# Interface substitutions in a nanobody designed against a Flavobacterium transcriptional regulator

The target was a transcriptional regulator from Flavobacterium, possibly a single domain of it. The site was a mostly helical surface with adjoining loops. Binding was never measured, so all structures and outcomes here are computed predictions.

Target sequence: MSPLSHFYAKAATDDLNPSHMSLYLALFQTWSINRCQNPISIYRDDIMQLSKIASPATYHKCIKELHNKGYIKYQPSFNPFKSSQVDILIRKTK

Starting nanobody sequence: QVQLQESGGGLVQAGGSLRLSCAASGSISSNAIWGWYRQAPGKQREFVAISFIDLAFYAGSVKGRFTISRDNAKNTVYLQMNSLEPEDTAVYYCNVIQGPSEYWGQGTQVTVSA

Co-folded model of the target and the binder:
Amino acid sequence: MSPLSHFYAKAATDDLNPSHMSLYLALFQTWSINRCQNPISIYRDDIMQLSKIASPATYHKCIKELHNKGYIKYQPSFNPFKSSQVDILIRKTK
Amino acid sequence: QVQLQESGGGLVQAGGSLRLSCAASGSISSNAIWGWYRQAPGKQREFVAISFIDLAFYAGSVKGRFTISRDNAKNTVYLQMNSLEPEDTAVYYCNVIQGPSEYWGQGTQVTVSA
């Protein structure tokens, strides 16, 4: 059972588009690098590059929707030189 | 119904390279998530690499050394493993997730000797 099974099942129900999927997978990689521990620290431009989201407007829409729909807990920084914090909200689908 | 078949595992000396393949039988969506995972003796299965559309994502321990790629016409995903280390020794599993369904291969053993 992969750690992404819950995500994909929920994503189909929530009608997520490829940008949401790409964004979540970029965050998942960051979380994995952080020894699979929450929270992860992120900078928008790094995550946009990893997910190939070219527009900041699309990025903000997608990350906010992932938060609102329960995929992540997103705590943005209002300071562009400081990281935002994200929790990956992982559930087993069994 | 999808079945996955891994190949390309084996014994290699440290510093060497291997290329794993995983062929799928059946229809795979262009939006499917293909992945490679591994399980070393006495350890939990861990994420290695993911392919999604034109994106690839890697575990920190393999980034820069491993490359995931796929050939949609052949329903096949690959894992090119370079600069192998003894710590890469594990059974490597192919995974596909599409819609509500998740599929796994049987695994292929990779052993890296000092």
């Amino acid at each position: 059972m992969s750690p992404l099974s819950h995500f994909y099942a929920k994503a189909a129900t929530d009608d997520l588009n490829p940008s949401h999927m790409s964004l979540y997978l970029a965050l998942f990689q960051t979380w994995s690098i952080n020894r699979c521990q929450n929270p992860i620290s992120i900078y928008r431009d790094d995550i946009m590059q990893l997910s190939k989201i070219a527009s900041p407007a699309t990025y903000h829409k997608c990350i906010k929707e992932l938060h609102n729909k329960g995929y992540i807990k997103y705590q943005p920084s209002f300071n562009p030189f400081k990281s935002s914090q994200v929790d990956i909200l992982i559930r087993k689908t069994k | 119904q999808v079945q996955l078949q891994e190949s390309g595992g084996g014994l290699v000396q440290a510093g060497g390279s291997l290329r794993l393949s995983c062929a799928a039988s059946g229809s795979i969506s262009s939006n499917a998530i293909w992945g490679w995972y591994r399980q070393a003796p006495g350890k939990q299965r861990e994420f290695v690499a993911i392919s999604f559309i034109d994106l690839a994502f890697y575990a920190g321990s393999v980034k820069g050394r491993f490359t995931i790629s796929r050939d949609n016409a052949k329903n096949t995903v690959y894992l090119q493993m370079n600069s192998l280390e003894p710590e890469d020794t594990a059974v490597y599993y192919c995974n596909v997730i599409q819609g509500p369904s998740e599929y796994w291969g049987q695994g292929t053993q990779v052993t890296v000797s000092a």

Numbering is sequential along each chain, and all substitutions were in the binder. Initially, binder loops CDR1 and CDR3 converged on target Y8, CDR2 covered target L25 and reached target K52, and the framework met target S2, P3, F28 and S32. Each round modified the template, the best design up to that point.

Round 1. L55D, F57I and I97Y altered the residues lying against target S22/S51/K52, L25/A26/Q29 and L4/Y8, respectively. The model predicted a much weaker interface, and the template was kept. No reliable pose emerged. Loss of hydrophobic surface in CDR2 may have contributed, but the three effects could not be separated.

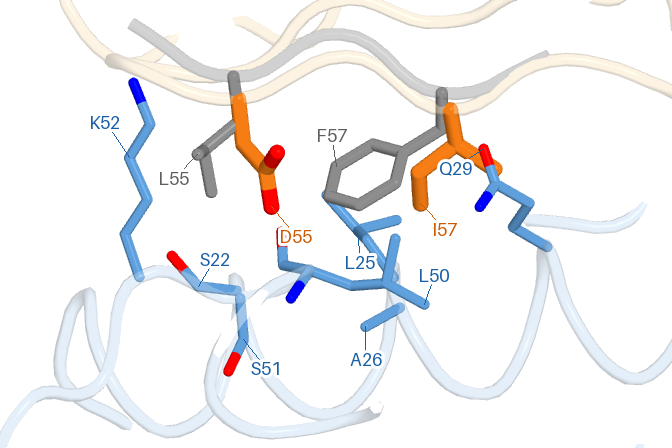
F57I and L55D overlaid on the template pose near target L25, Q29 and K52, with old side chains gray, new ones orange and target residues blue. These views use one predicted model apiece and draw its polar contacts as dashes; only those that persist from model to model count as bonds in the text.

Round 2. I33R replaced an isoleucine touching target Y8 and L25, alongside F57W (at target L25/A26/Q29) and I97L (at target L4/Y8). With these substitutions, predicted binding fell sharply, and they were discarded. The binder could not be placed with confidence, perhaps because arginine brought charge into a nonpolar patch or tryptophan crowded it.

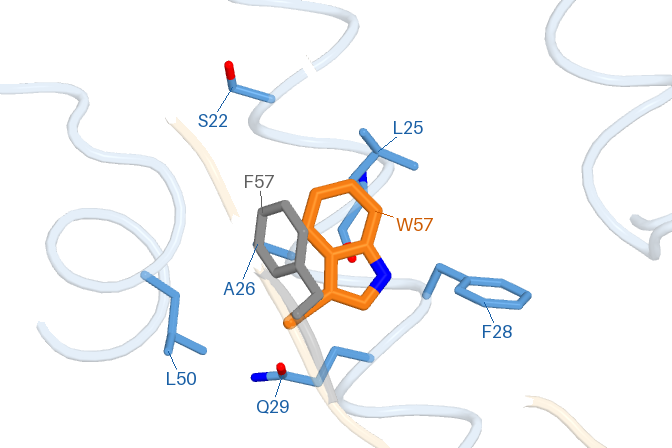
F57W overlaid on the template pose near target L25, A26 and Q29.

Round 3. I50Y, I97W and G99F put aromatic rings where the binder had contacted target L4/F28, contacted L4/Y8 and grazed Y8, respectively. The predicted hold was far looser, and the template stood. The pose became uncertain, possibly because three larger side chains overfilled the space around target L4 and Y8.

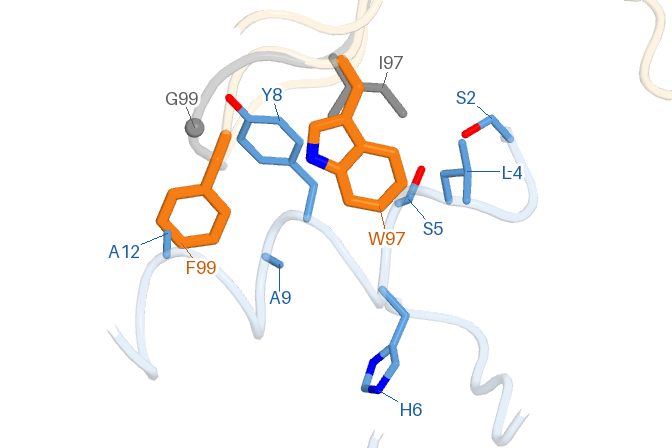
I97W and G99F overlaid on the template pose near target L4, Y8 and A12.

Round 4. I50M and L55E changed the CDR2 contacts with target L4/F28 and S22/S51/K52, while G99Y replaced the glycine skimming target Y8. Modelling indicated a greatly weakened interface, so none was retained. Without a dependable pose, the loss of leucine packing or of glycine flexibility remained only a possible cause.

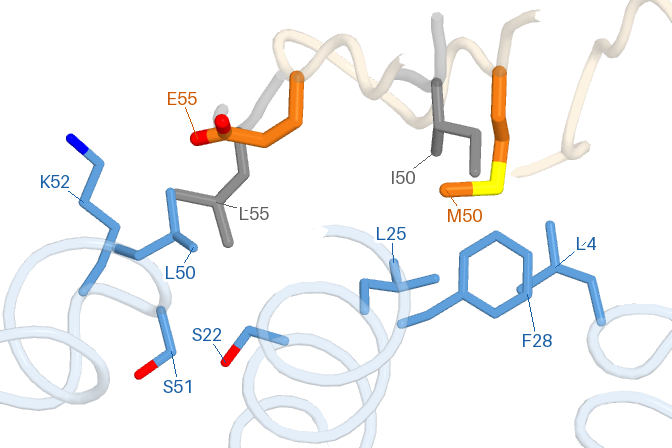
I50M and L55E near target L4, F28 and K52.

Round 5. L55G alone removed the CDR2 side chain resting on target S22, S51 and K52. Predicted binding dropped steeply, and leucine stayed. No convincing complex was found, suggesting that the interface depended on a side chain filling this space, although glycine may also have made the loop too mobile.

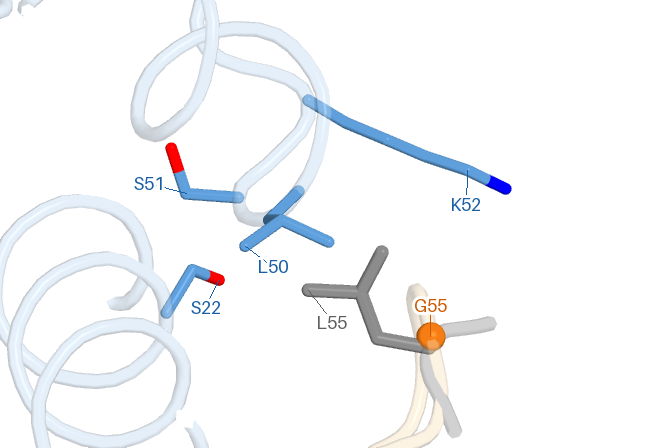
L55G overlaid on the template pose near target S22, S51 and K52.

Round 6. I33W, I97M and Q98V surrounded target Y8, which both isoleucines had contacted and the glutamine had only brushed. The computed grip was much looser, and the set was dropped. The binder's placement was unresolved; tryptophan may have been too large to sit between target Y8 and L25.

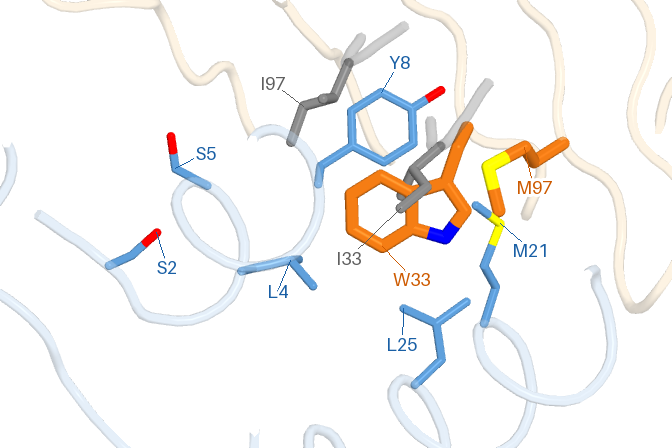
I33W and I97M near target L4, Y8 and L25.

Round 7. A32G and G99E changed residues at the fringe of target Y8, and E102D shortened a CDR3 side chain hydrogen-bonded to target S2 and S5. The model gave a far weaker interface, leaving the template unchanged. There was no trustworthy pose to inspect, but aspartate may have fallen short of the two serines.

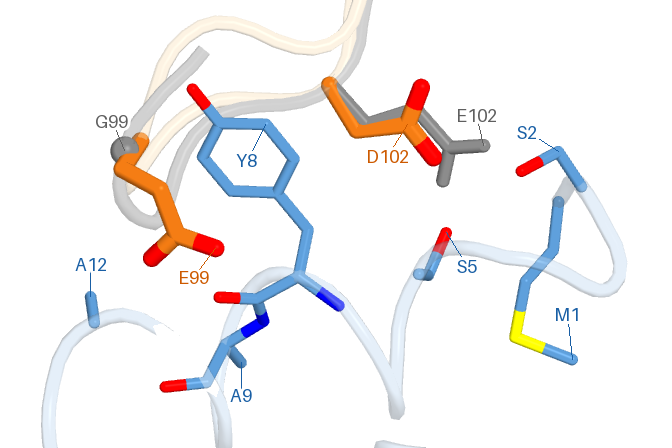
E102D and G99E overlaid on the template pose near target S2, S5 and Y8.

Round 8. N31V, D54W and I97W replaced, respectively, a residue with a backbone hydrogen bond to target Y8, the salt-bridge partner of target K52, and the isoleucine on target L4/Y8. Expected binding went down markedly, and all were rejected. The model settled on no clear arrangement, plausibly because of the lost charge pair or the bulk of two tryptophans.

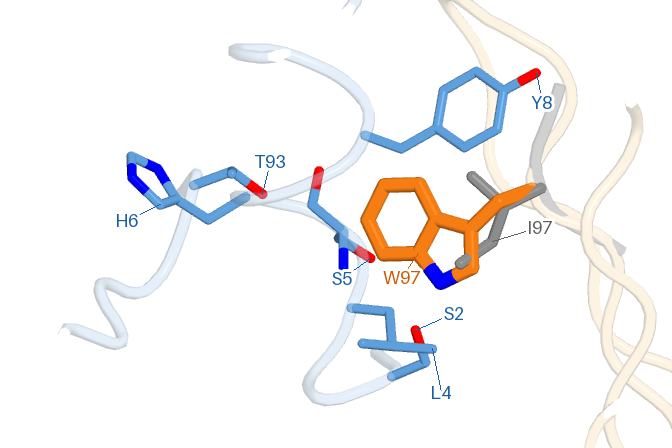
I97W overlaid on the template pose near target L4, S5 and Y8.

Round 9. L55I exchanged the leucine on target S22, S51 and K52 for its β-branched isomer. The predicted hold was looser, so leucine remained. Isoleucine kept target S22 and K52 but lost S51, and the salt bridge from binder D54 disappeared. New contacts from binder I53 to target P18 and binder I97 to target S5 did not compensate. Shape therefore seemed to matter here as well as hydrophobicity.

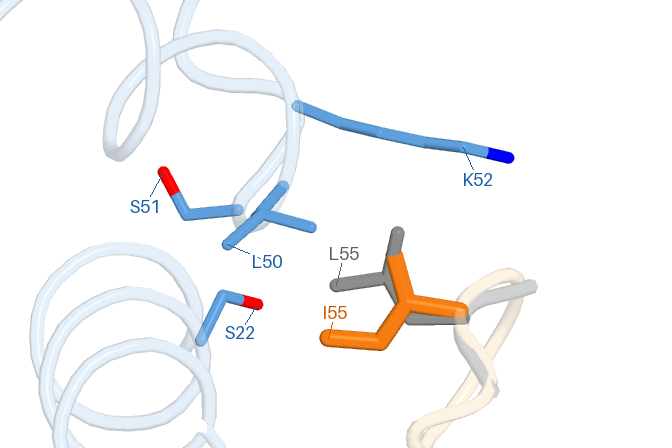
L55I near target S22, S51 and K52.

Round 10. Y58W enlarged a CDR2 residue whose backbone hydrogen-bonded to target Q29. The model left the interface about as strong as before, and tyrosine was kept. Tryptophan preserved the bond and added packing against the same glutamine, which suggested that the backbone mattered more than the choice of ring.

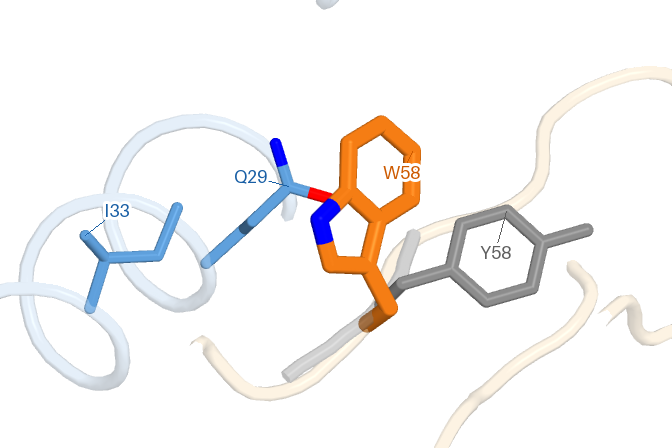
Y58W near target Q29 and I33.

Round 11. I53L and A56G changed residues in glancing contact with target P18 and Q29, and I97V trimmed the side chain on target L4/Y8. Predicted binding went up, and this variant became the template. Both CDR2 positions stayed peripheral, while valine kept target Y8 but released L4. These contacts did not explain the gain.

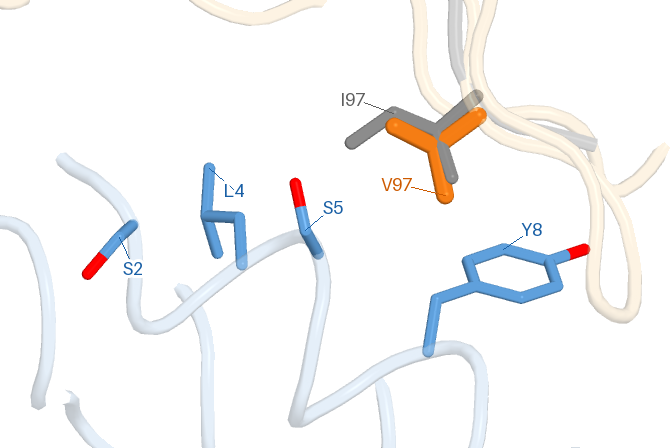
I97V near target L4, S5 and Y8.

Round 12. I50R replaced the isoleucine on target L4/F28, V97I enlarged the valine on target Y8, and G99V altered the glycine bordering target Y8/A9. The modelled hold was far looser, and the round 11 template stood. No pose was well supported. Burying arginine against leucine and phenylalanine was a likely cost, though it was not tested alone.

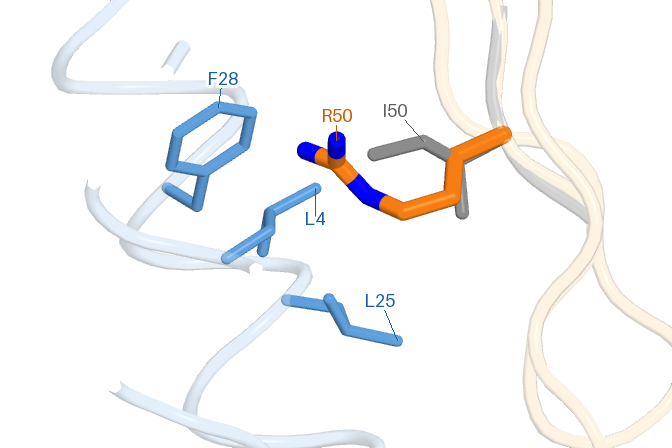
I50R overlaid on the template pose near target L4, L25 and F28.

Round 13. N31S and V97I changed residues meeting target Y8 through backbone and side chain, respectively, and W34M changed one with no persistent target contact. The model rated the interface essentially unchanged, and the set was not adopted. Serine kept the backbone bond, isoleucine added target L4 and S5, and binder F52 lost target S22. Extra contact at position 97 thus brought no evident benefit in this combination.

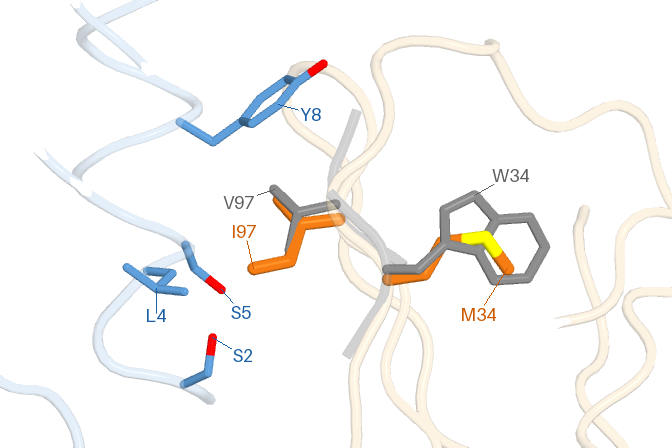
V97I and W34M, shown with target L4, S5 and Y8.

Round 14. L53T, L55M and F57I altered CDR2 residues that had grazed target P18, rested on K52 and covered L25/A26/Q29, respectively. Computed binding declined, and the template was retained. Methionine spread over target S22, L25, A26 and S51, but threonine made no lasting contact and isoleucine missed target A26. Binder N31, F47 and I50 also lost interactions with target Y8, S32 and F28, respectively. Removing the ring may have shifted the whole binder.

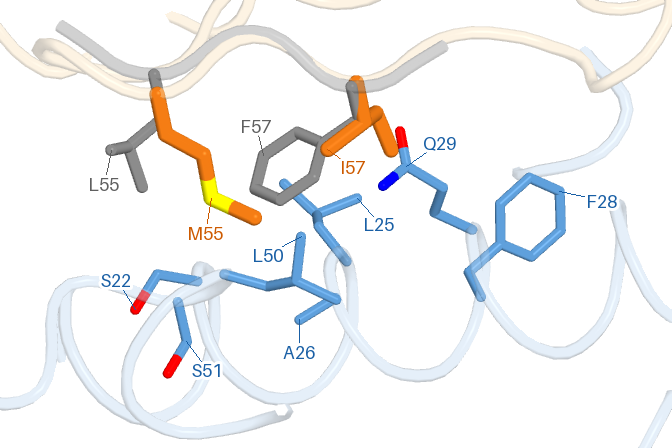
L55M and F57I near target S22, L25, A26 and Q29.

Round 15. N31F and Y58N changed residues whose backbones bonded to target Y8 and Q29, and F52V removed a ring spanning target P18, M21, S22 and L25. The expected hold was much looser, and none was carried forward. The docking was indeterminate, but valine probably could not cover the helical surface that phenylalanine had.

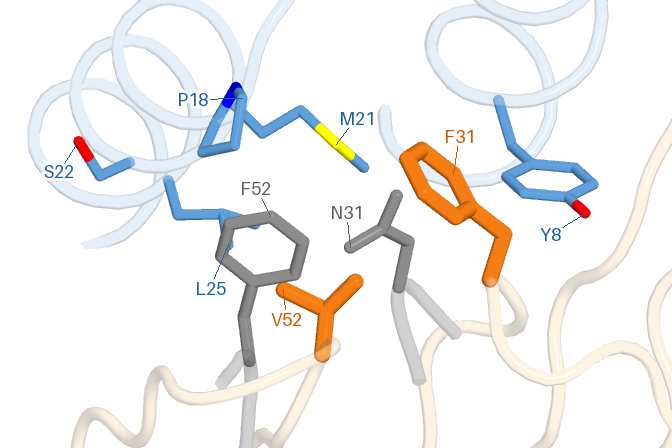
F52V and N31F near target Y8, M21 and L25.

Round 16. S101R replaced a CDR3 serine that had no sustained contact with the target. The model predicted a stronger interface, making this the new template. Arginine also made no sustained contact. Elsewhere, binder G60 gained a backbone hydrogen bond to target S32 and binder K63 met target I33, while binder N31 lost its bond to target Y8 and binder I50 left target F28. The benefit appeared indirect, perhaps a small reseating of the nanobody.

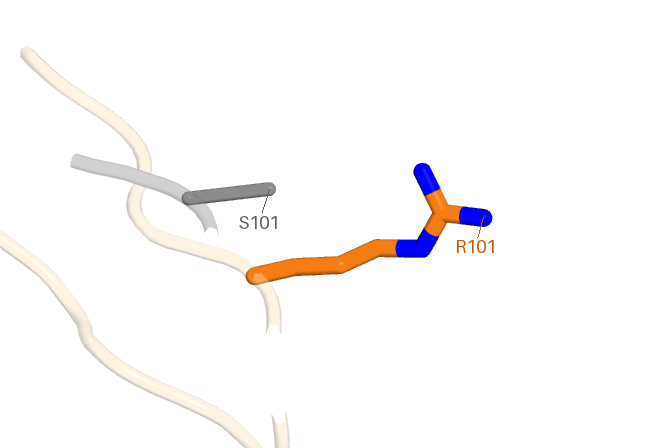
S101R, with no target residue near enough to be drawn.

Round 17. D54E lengthened the salt-bridge partner of target K52, L55K replaced the leucine on target S51/K52, and V97I enlarged the valine on target Y8. Predicted binding fell greatly, and the round 16 template stood. Lysine hydrogen-bonded to target S22 and the S51 backbone, and isoleucine still met target Y8. However, glutamate disengaged, and the contacts from binder G60 and K63 vanished. A positive charge beside target K52, together with the broken salt bridge, may have outweighed the new bonds.

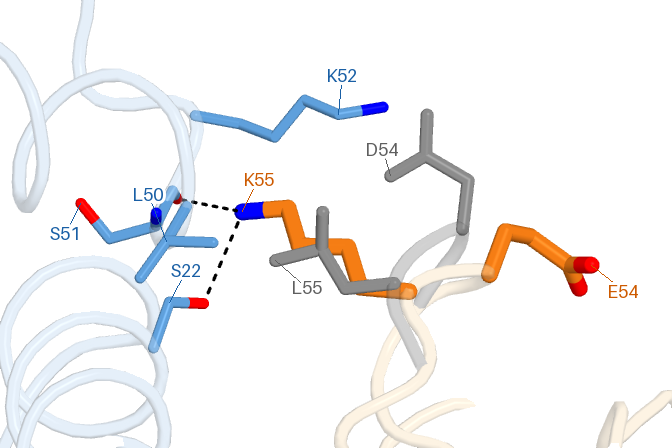
L55K and D54E near target S22, S51 and K52.

Round 18. L53G and G99Y changed residues lightly touching target P18 and A12, and F57A removed the ring on target L25/A26/Q29. The computed hold was far looser, and the variant was set aside. It had no reliable pose. As in rounds 1 and 14, the loss of binder F57 was a plausible but unisolated cause.

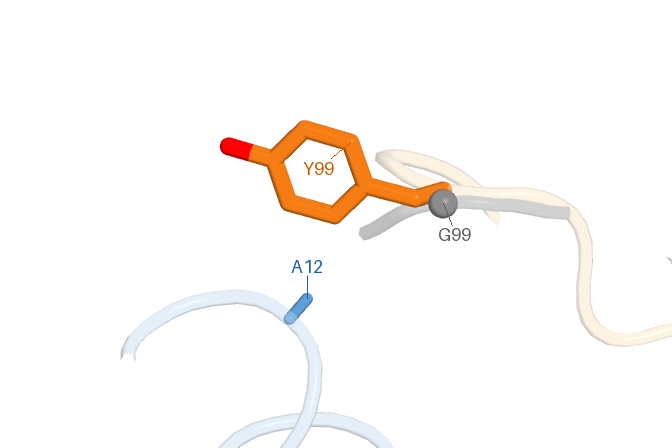
G99Y overlaid on the template pose near target A12.

Round 19. L55M replaced the leucine on target S51/K52, G56N the glycine at the edge of target Q29, and V97A the valine on target Y8. The model indicated a stronger interface, and all three were adopted. Methionine reached target S22 as well as S51 and K52, asparagine stayed peripheral, and alanine retained target Y8. Binder E102 gained packing against target S5 and Y8. Flexible methionine may have fitted better, or alanine may have made room for the glutamate.

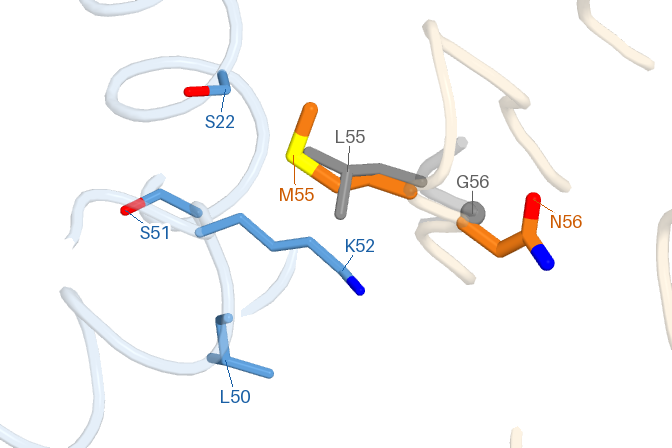
L55M and G56N, shown with target S22, S51 and K52.

The round 19 design was the best overall, with a confidently modelled interface and far better predicted binding than the starting nanobody. It carried I53L, L55M, A56N, I97A and S101R.

Final sequence: QVQLQESGGGLVQAGGSLRLSCAASGSISSNAIWGWYRQAPGKQREFVAISFLDMNFYAGSVKGRFTISRDNAKNTVYLQMNSLEPEDTAVYYCNVAQGPREYWGQGTQVTVSA

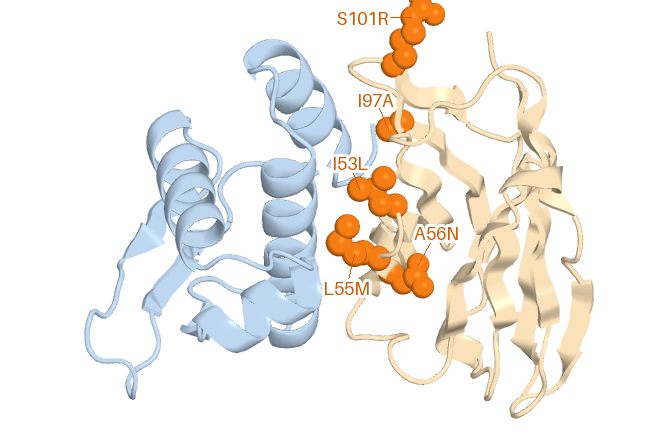
The final complex, with the target pale blue, the binder pale orange and side chains that differ from the start as orange spheres.

The predictions favored a hydrophobic CDR2 face, with binder I50 on target L4/L25 and aromatic F52 and F57 along the target helix from P18 to Q29. Binder position 55 was best served by leucine or methionine, beside an aspartate at 54 pairing with target K52. Around target Y8, they favored binder I33, a compact aliphatic residue at 97 and glycine at 99, with E102 bonding to target S5. Framework Y37, F47 and W104 and backbone bonds from Y58 and G60 supported this core, and arginine at 101 seemed to help indirectly.

The clearest substitutions to avoid were glycine and isoleucine at binder position 55, each tested alone. On the less direct evidence of combined substitutions, the predictions also disfavored charge at 33, 50 or 55, aromatic bulk at 33, 50, 97 or 99, and removal of the rings at 52 and 57.